A binder that covers a polar protein surface must displace water from charged and hydrogen-bonding groups and offer them suitable partners in return. The site studied here, on a VWFA domain-containing protein, posed this problem across short helical stretches and loops, where basic, acidic and hydroxyl side chains lay among a few hydrophobic ones. All structures and binding effects described here were predicted by computation, and none is an experimental result.

The target sequence was: MSQAVQLKRKKAEEHLVQLKKKVTLAVKNAGLEGQRARVALALDISVSMRKMFEQGIVQEVCERLLALGVKFDDNGAVDIFLFGRDDYEVGELSEQNFFEFVEREITSRYRLEGSTNYAGVINRIVKKYTTQPGDPAYVLFVTDGDNHDQSEAEKAIVQASRSPIFWQFVGIGKGMFSFLGKLDTMSGRFIDNANFFALNDIGSISDDELYKRMLTEFPSWLREARQKKLY

The starting design was an 83-residue minibinder: MPPRNEKERKGILEHYGFKVRNAYAQGATREQLADLIEGTIDDLLAGFGFTEEEVEAFFVRNLLPRDLPIYYYLLEEWRKRNQ

Predicted structure:
């Protein structure tokens, strides 16, 4: 490993340490100290995501979510899923493998795809976490635009409302998010299992503000899900 | 990242076509449509290596005629940034 690569790795590890400190404060402020959760990323790989991958924005999202996963998950792991035309499970992101994870495990193995469908990956994640009983799950769902399968996605989200899974949808870039913008008016759910916010410039939002937004609805969902015995 | 074959090429164009049709269906403002056009120009020319002729054909096919001048204006701005 070259000296330049060793320096980059050390800087990335030091940055992760700072992110973990910020997560500790954000978790305390949300009233979630001691809370355990499984953590996952569902990541859009449609062709319009090209710049987010090339500019390192996806790697930054992974690192920010890993810090949360370390706090919530006993193993400090984040499950990584992809969606475009099809859906995929990549594997686990961890403190041991996070350095240049996106290049190594995603862009080298998957091409960007010409469609955006949500339902397949939602159903895949639900299946994984309901066939392996355990802690409730927090899923960060990152996309740059609306999906082709809005009717199927709505059905999948409604059906997932009986599972111990909270969905945090995040729209990135300047795209239009009419489907996700209507999540809180979606009828037929057992519990309000999803939240949405859009970020015009995810590269400029502070870590503290991002974690605050990510954890805004999770505490109330956890209380209601426990009352309803979903976990 | 140029398309490897005609299937990938069509998939890229269909994806951006969907974005344009969705913008119209959602009642996009002129500013929202311009943002979409600007991003699409950069992705198709710089990102995926389409020719200007192919990109023009795409916008002629997918934009309402009254909006096509937005594309021509934004293409000129793109050229200035990519000299």
């Amino acid at each position: 490993m070259s000296q330049a690569v060793q320096l980059k790795r050390k800087k990335a590890e030091e940055h992760l340490v700072q992110l973990k400190k910020k997560v500790t404060l954000a978790v305390k402020n949300a009233g979630l100290e001691g809370q355990r959760a499984r953590v996952a990323l569902a990541l859009d790989i449609s062709v319009s995501m090209r710049k987010m991958f090339e500019q390192g924005i996806v790697q930054e999202v992974c690192e920010r979510l890993l810090a949360l996963g370390v706090k919530f998950d006993d193993n400090g792991a984040v499950d990584i899923f992809l969606f475009g035309r099809d859906d995929y499970e990549v594997g686990e992101l961890s403190e041991q493998n996070f350095f240049e994870f996106v290049e190594r495990e995603i862009t080298s193995r998957y091409r960007l795809e010409g469609s955006t469908n949500y339902a397949g990956v939602i159903n895949r994640i639900v299946k994984k976490y309901t066939t392996q009983p355990g802690d409730p799950a927090y899923v960060l769902f990152v996309t740059d635009g609306d999906n082709h399968d809005q009717s199927e996605a709505e059905k999948a989200i409604v059906q997932a409302s009986r599972s111990p899974i909270f969905w945090q949808f995040v729209g990135i870039g300047k795209g239009m998010f009419s489907f996700l913008g209507k999540l809180d008016t979606m009828s037929g759910r057992f519990i309000d299992n999803a939240n949405f916010f859009a970020l015009n410039d995810i590269g400029s939002i502070s870590d503290d503000e991002l974690y605050k937004r990510m954890l805004t609805e999770f505490p109330s969902w956890l209380r209601e899900a426990r009352q309803k015995k979903l976990y | 990242m140029p398309p490897r074959n005609e299937k990938e090429r069509k998939g890229i164009l269909e994806h951006y076509g969907f974005k344009v049709r969705n913008a119209y269906a959602q009642g996009a403002t002129r500013e929202q449509l311009a943002d979409l056009i600007e991003g699409t120009i950069d992705d198709l020319l710089a990102g995926f290596g389409f020719t200007e002729e192919e990109v023009e054909a795409f916008f002629v096919r997918n934009l309402l005629p009254r909006d096509l001048p937005i594309y021509y204006y934004l293409l000129e701005e793109w050229r200035k940034r990519n000299q």

In the starting model, the binder's N-terminal loop and the beginning of its first helix lay against target Arg111. The rest of that helix ran past target Val47, Ser48, Gly114 and Asp146 to His148 toward Met176, while the second helix met target Arg50, Lys51 and Lys174. Each step introduced a mutation into the best design so far, termed the template, and was judged against it.

The first step, G11S, left predicted binding essentially unchanged. Gly11, in the binder's first helix, only grazed target Gly114, and serine added no more than a glancing approach to target Arg85. There was evidently room for a hydroxyl group, but it found no steady partner. The starting design remained the template.

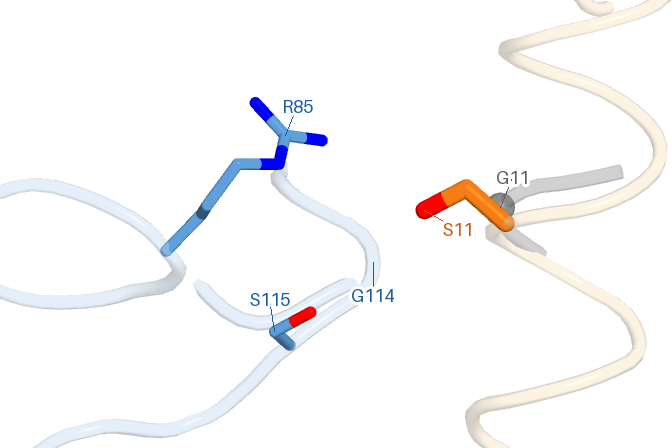
G11S near target Arg85, Gly114 and Ser115, with the old side chain in gray, the new one in orange and target residues in blue. In every panel, a dashed line is a polar contact in that particular model; the description keeps to bonds found in a majority of the models.

With M1E, the predicted effect was neutral. The binder's terminal methionine had rested against target Arg111, whereas glutamate scarcely reached it. Opposite charges might have been expected to pair, but no salt bridge formed, perhaps because a mobile chain end holds a carboxylate poorly in place. The mutation was not retained.

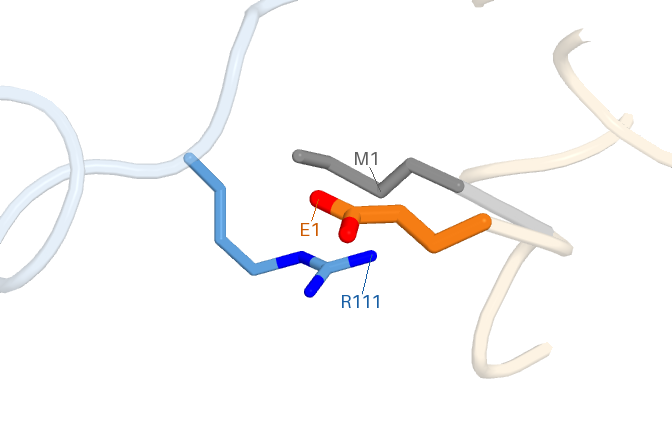
M1E beside target Arg111.

R4I was predicted to impair binding. Arg4, in the binder's N-terminal loop, had packed against target Arg111 despite their like charges. Isoleucine removed that repulsion, but the shorter, branched side chain made only marginal contact. The packing had apparently been worth more than the repulsion cost, and Arg4 was kept.

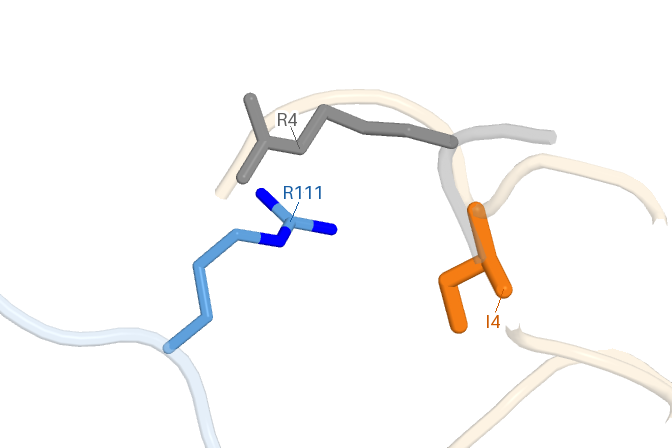
R4I with target Arg111.

R81E made no appreciable difference to predicted affinity. Position 81 lay in the binder's fourth helix, and neither arginine nor glutamate contacted the target consistently from there. A charge reversal away from the interface thus appeared to be tolerated, and the template stayed as it was.

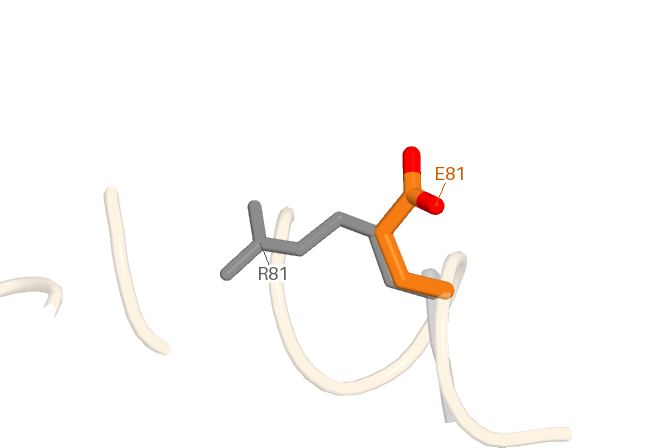
R81E, with no target residue near enough to be drawn.

Predicted binding also held level after D35H. Asp35, in the binder's second helix, lay against target Lys174, and histidine preserved that contact without the negative charge. Elsewhere, binder Pro2 gained a backbone hydrogen bond to target Arg111 and binder Tyr16 settled against target Val47, but these brought no net benefit. Histidine was not adopted.

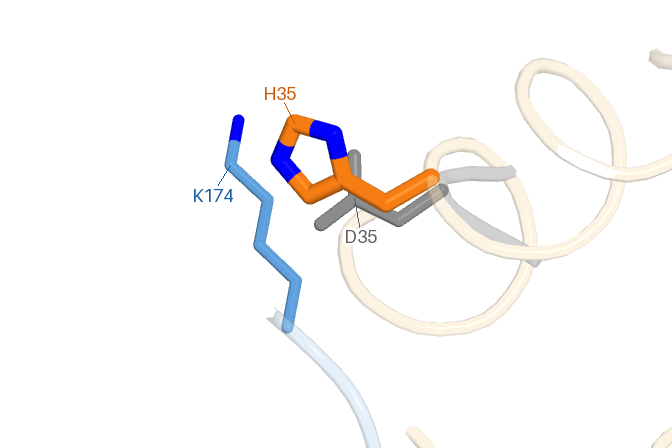
D35H next to target Lys174.

D35Y was similarly neutral in the prediction. Tyrosine packed against target Lys174, as aspartate and histidine had. Since an acid, an imidazole and a phenol served about equally, this contact seemed to depend little on charge or size. The template retained Asp35.

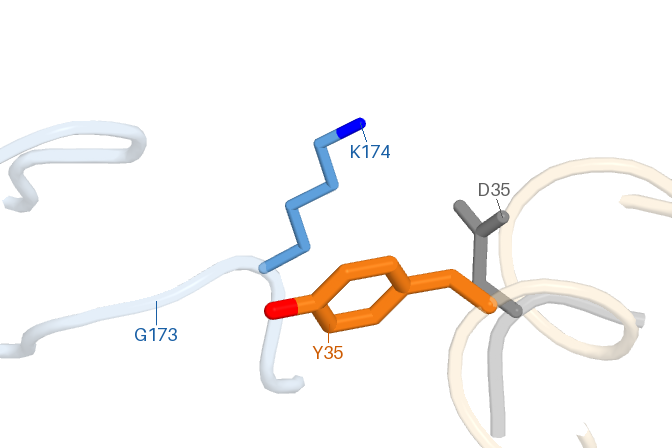
D35Y alongside target Gly173 and Lys174.

Predicted affinity decreased with R4D. Aspartate offered a charge complementary to target Arg111, yet it made no lasting contact with the target, and the packing provided by binder Arg4 was lost. As with isoleucine, the side chain was probably too short, and a favorable charge did not make up for the lack of reach. The mutation was discarded.

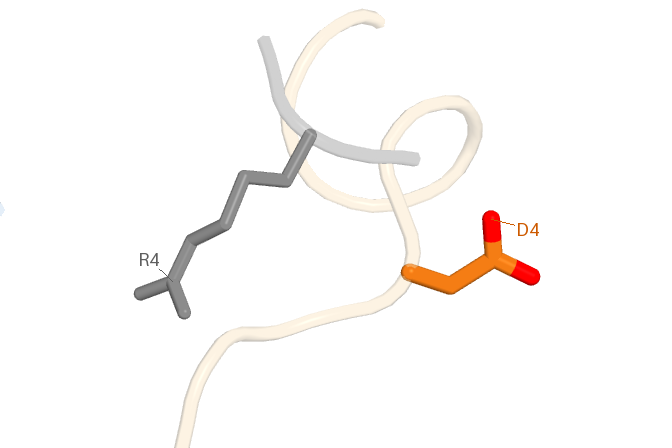
R4D, with the old binder laid onto the new pose and no target residue close enough to be drawn.

The predicted effect of H15N was negative. His15, in the binder's first helix, packed against target Val47 and Gly114 and formed a hydrogen bond to target Ser48. Asparagine kept the packing but bonded to the backbone of Gly114 instead. Binder Lys19 gained polar contacts with target Ser48 and Asp144, without offsetting the loss. This suggested that the imidazole's own bond to Ser48 mattered, and His15 stayed.

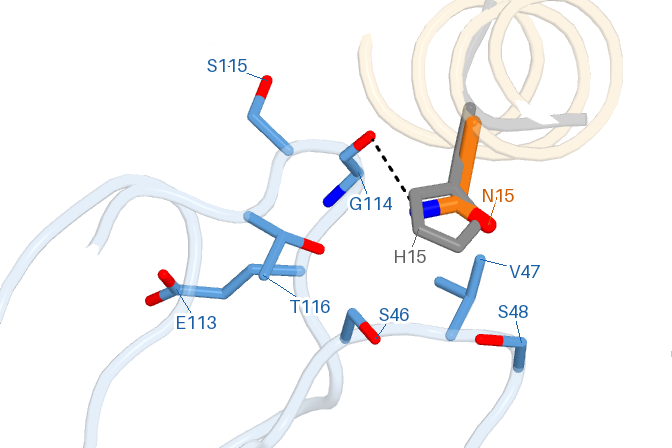
H15N among target Ser46 to Ser48 and Glu113 to Thr116.

E8P was predicted to impair binding severely. Glu8, early in the binder's first helix, had formed a salt bridge with target Arg111, while proline had no stable contact with the target. Loss of the ion pair was the simplest explanation, although proline also lacks an amide hydrogen and may have disturbed the helix. The template was unchanged.

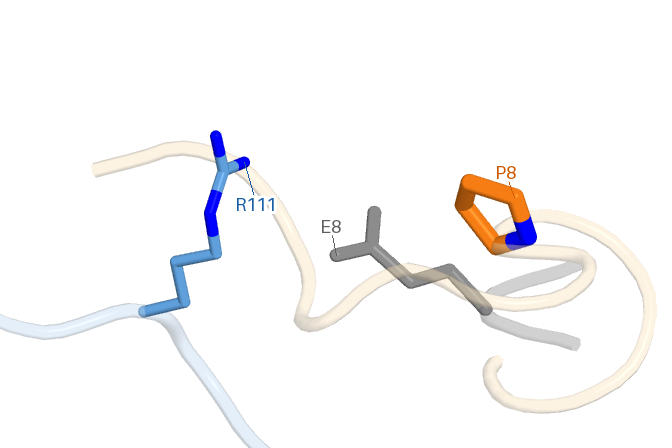
E8P opposite target Arg111.

For R4Y, predicted affinity increased. Like the arginine it replaced, tyrosine packed against target Arg111, but it did so without a like charge and added a hydrogen bond to the backbone of target Leu112. An aromatic ring suits a guanidinium neighbor, and tyrosine presumably had the reach that isoleucine and aspartate lacked. Other contacts appeared as well: binder Pro2 formed a backbone hydrogen bond with target Arg111, binder Tyr16 packed against target Val47, and binder Lys19 bonded to the backbone of target Asp144. The R4Y design became the template.

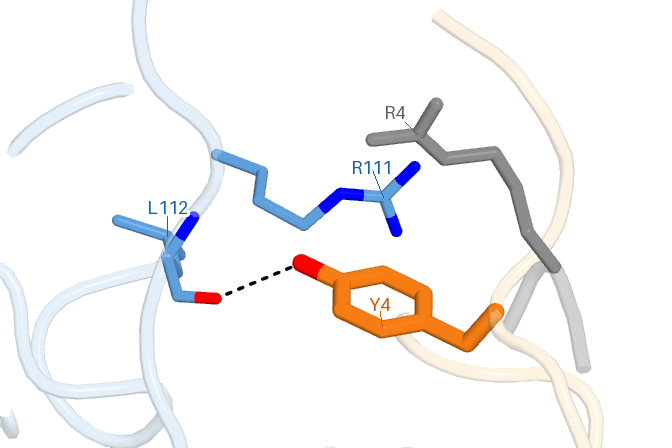
R4Y with target Arg111 and Leu112.

On this new template, K19R had a positive predicted effect. Lys19, in the binder's first helix, had lain against target Ser48 while bonding to the backbone of target Asp144. Arginine kept both interactions and added a hydrogen bond to Ser48 and a salt bridge with Asp144. Its broad guanidinium group can donate hydrogen bonds in several directions, which probably let it connect these parts of the site better than a lysine amine. The template now carried R4Y+K19R.

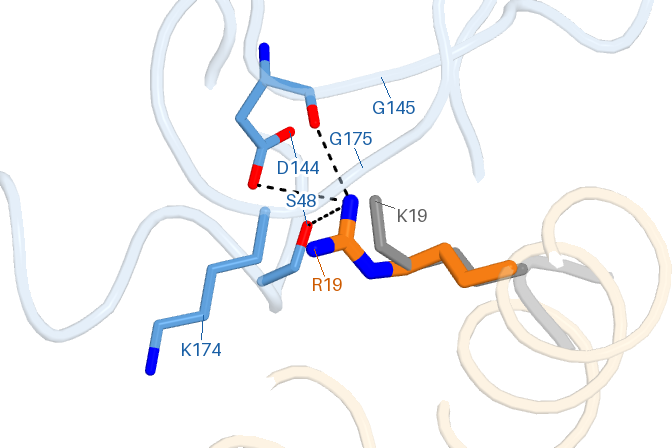
K19R amid target Ser48, Asp144, Gly145, Lys174 and Gly175.

Predicted affinity decreased sharply with E8N. The short, neutral asparagine lost the salt bridge to target Arg111 and found no regular contact in its place. Binder Pro2 and Tyr4 also lost their hold on that arginine, which suggested that Glu8 helped to organize the surrounding contacts. A large penalty had now arisen without proline, pointing to the ion pair itself. Glu8 was retained.

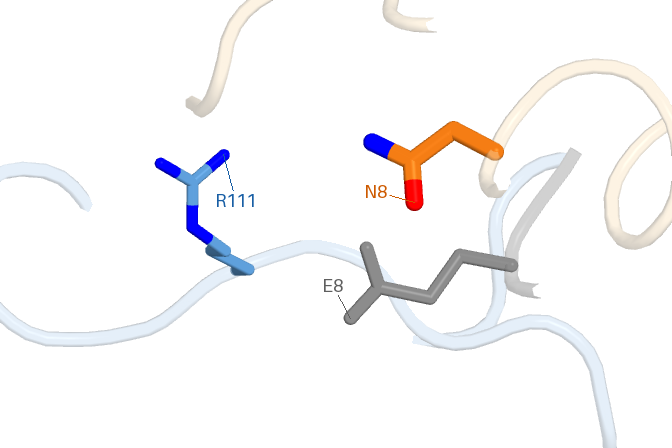
E8N near target Arg111.

E8H had a strongly negative predicted effect. Histidine did reach target Arg111, packing against it and forming a hydrogen bond, but the salt bridge was gone. Binder Met1 lost contact with target Arg109 and Tyr110, and binder Pro2 lost its backbone bond to Arg111. A neutral hydrogen bond was apparently no substitute for a carboxylate, and the mutation was dropped.

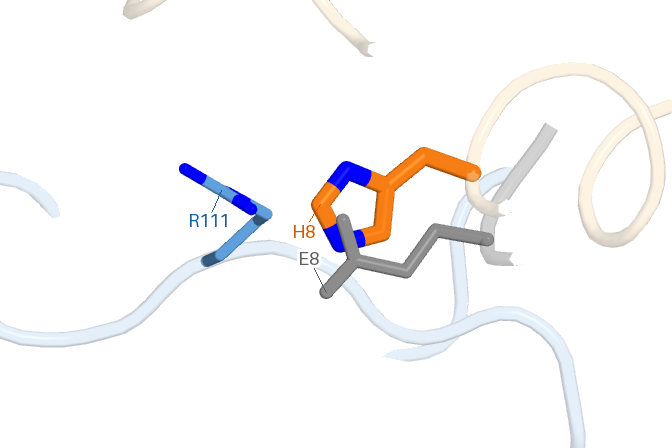
E8H beside target Arg111.

E8R, too, was predicted to impair binding greatly. It replaced the salt bridge with a positive charge close to target Arg111, the binder shifted its pose, and the same Met1 and Pro2 contacts disappeared. Repulsion may have driven the shift, but what every replacement at position 8 shared was the absence of a negative charge. The template kept its glutamate.

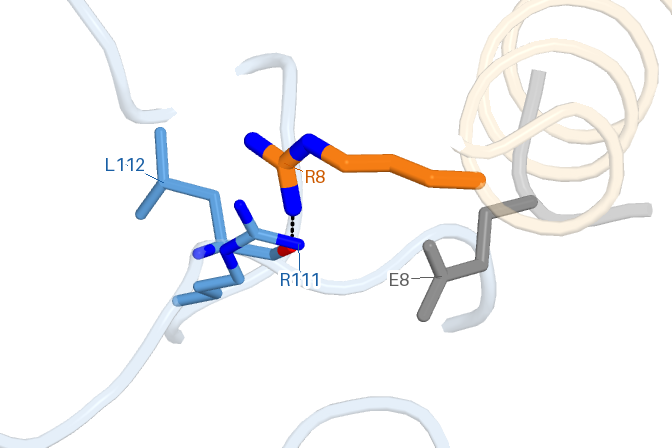
E8R with target Arg111 and Leu112.

H15L produced a large decrease in predicted affinity. Leucine still packed against target Val47 and Gly114, but could not replace the histidine's hydrogen bond to target Ser48. Binder Arg19 gained contacts with target Thr116 and Gly145, while binder Tyr4 lost its bond to the backbone of target Leu112 and binder Met1 left target Arg109 and Tyr110. Both asparagine and leucine had kept the packing and lost the Ser48 bond, so filling this space appeared insufficient without the appropriate polar group. His15 remained in the template.

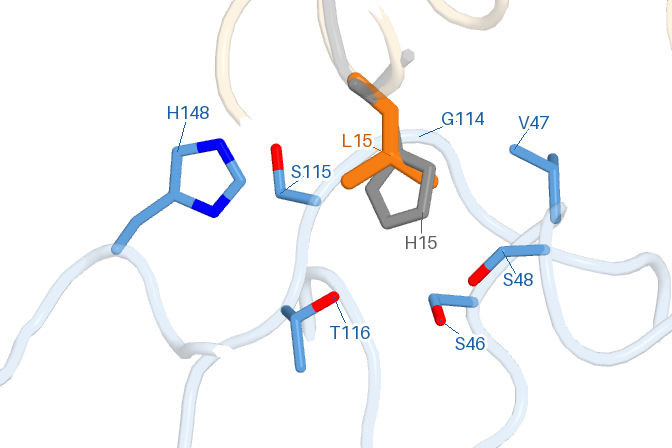
H15L surrounded by target Ser46 to Ser48, Gly114 to Thr116 and His148.

Y16N was predicted to impair binding. In the template, Tyr16 of the binder's first helix covered target Val47 and Ser48 and formed a hydrogen bond to the Val47 backbone. Asparagine merely brushed Val47. Although polar, it was probably too small to supply either the ring's packing surface or a donor at the distance of the tyrosine hydroxyl, and it was not carried forward.

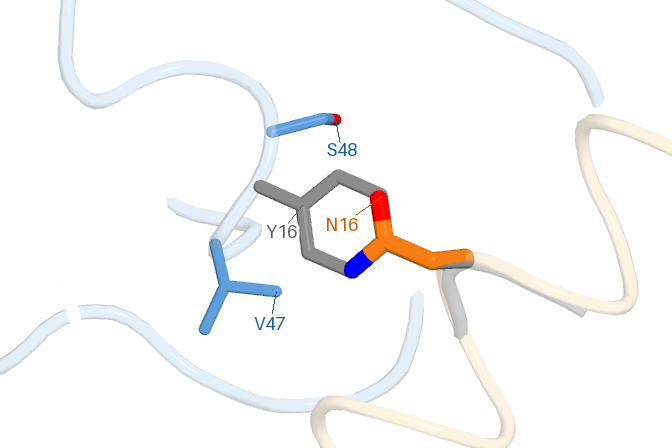
Y16N next to target Val47 and Ser48.

The best design overall therefore carried R4Y+K19R. Its predicted binding was far better than that of the starting design, and its interface was modelled with confidence.

The final sequence was: MPPYNEKERKGILEHYGFRVRNAYAQGATREQLADLIEGTIDDLLAGFGFTEEEVEAFFVRNLLPRDLPIYYYLLEEWRKRNQ

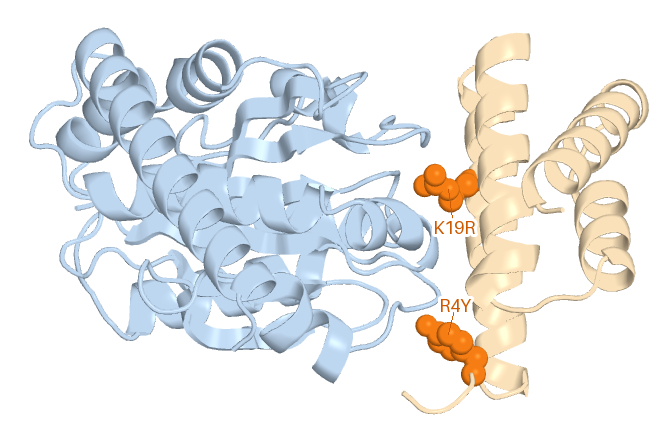
The final complex, with the target in pale blue, the binder in pale orange and the side chains that differ from the start as orange spheres.

Taken together, the predictions favored a binder that met target Arg111 with both a carboxylate and an aromatic ring. Glutamate at binder position 8 supplied the salt bridge, and tyrosine at position 4 packed against the arginine while bonding to the backbone of target Leu112. Around target Val47 and Ser48, they favored side chains that combined packing with hydrogen bonding: histidine at binder position 15, tyrosine at 16 and arginine at 19, the last also pairing with target Asp144.

Other binder contacts were present in the final model but were never tested by mutation. Asp42 paired with target Arg50 and Lys51, and Asp43 with Arg50. Binder Ile12 and Phe48 lay against target Val47, Phe18 against target Asp146 to His148, and Gln26 and Ala28 against target Met176. Binder positions 1, 11, 35 and 81 accepted the replacements tried with little predicted effect. The changes that the predictions disfavored were shorter side chains at positions 4 and 16, loss of the hydrogen bond from position 15 to target Ser48, and any of the tested neutral or positive residues in place of Glu8.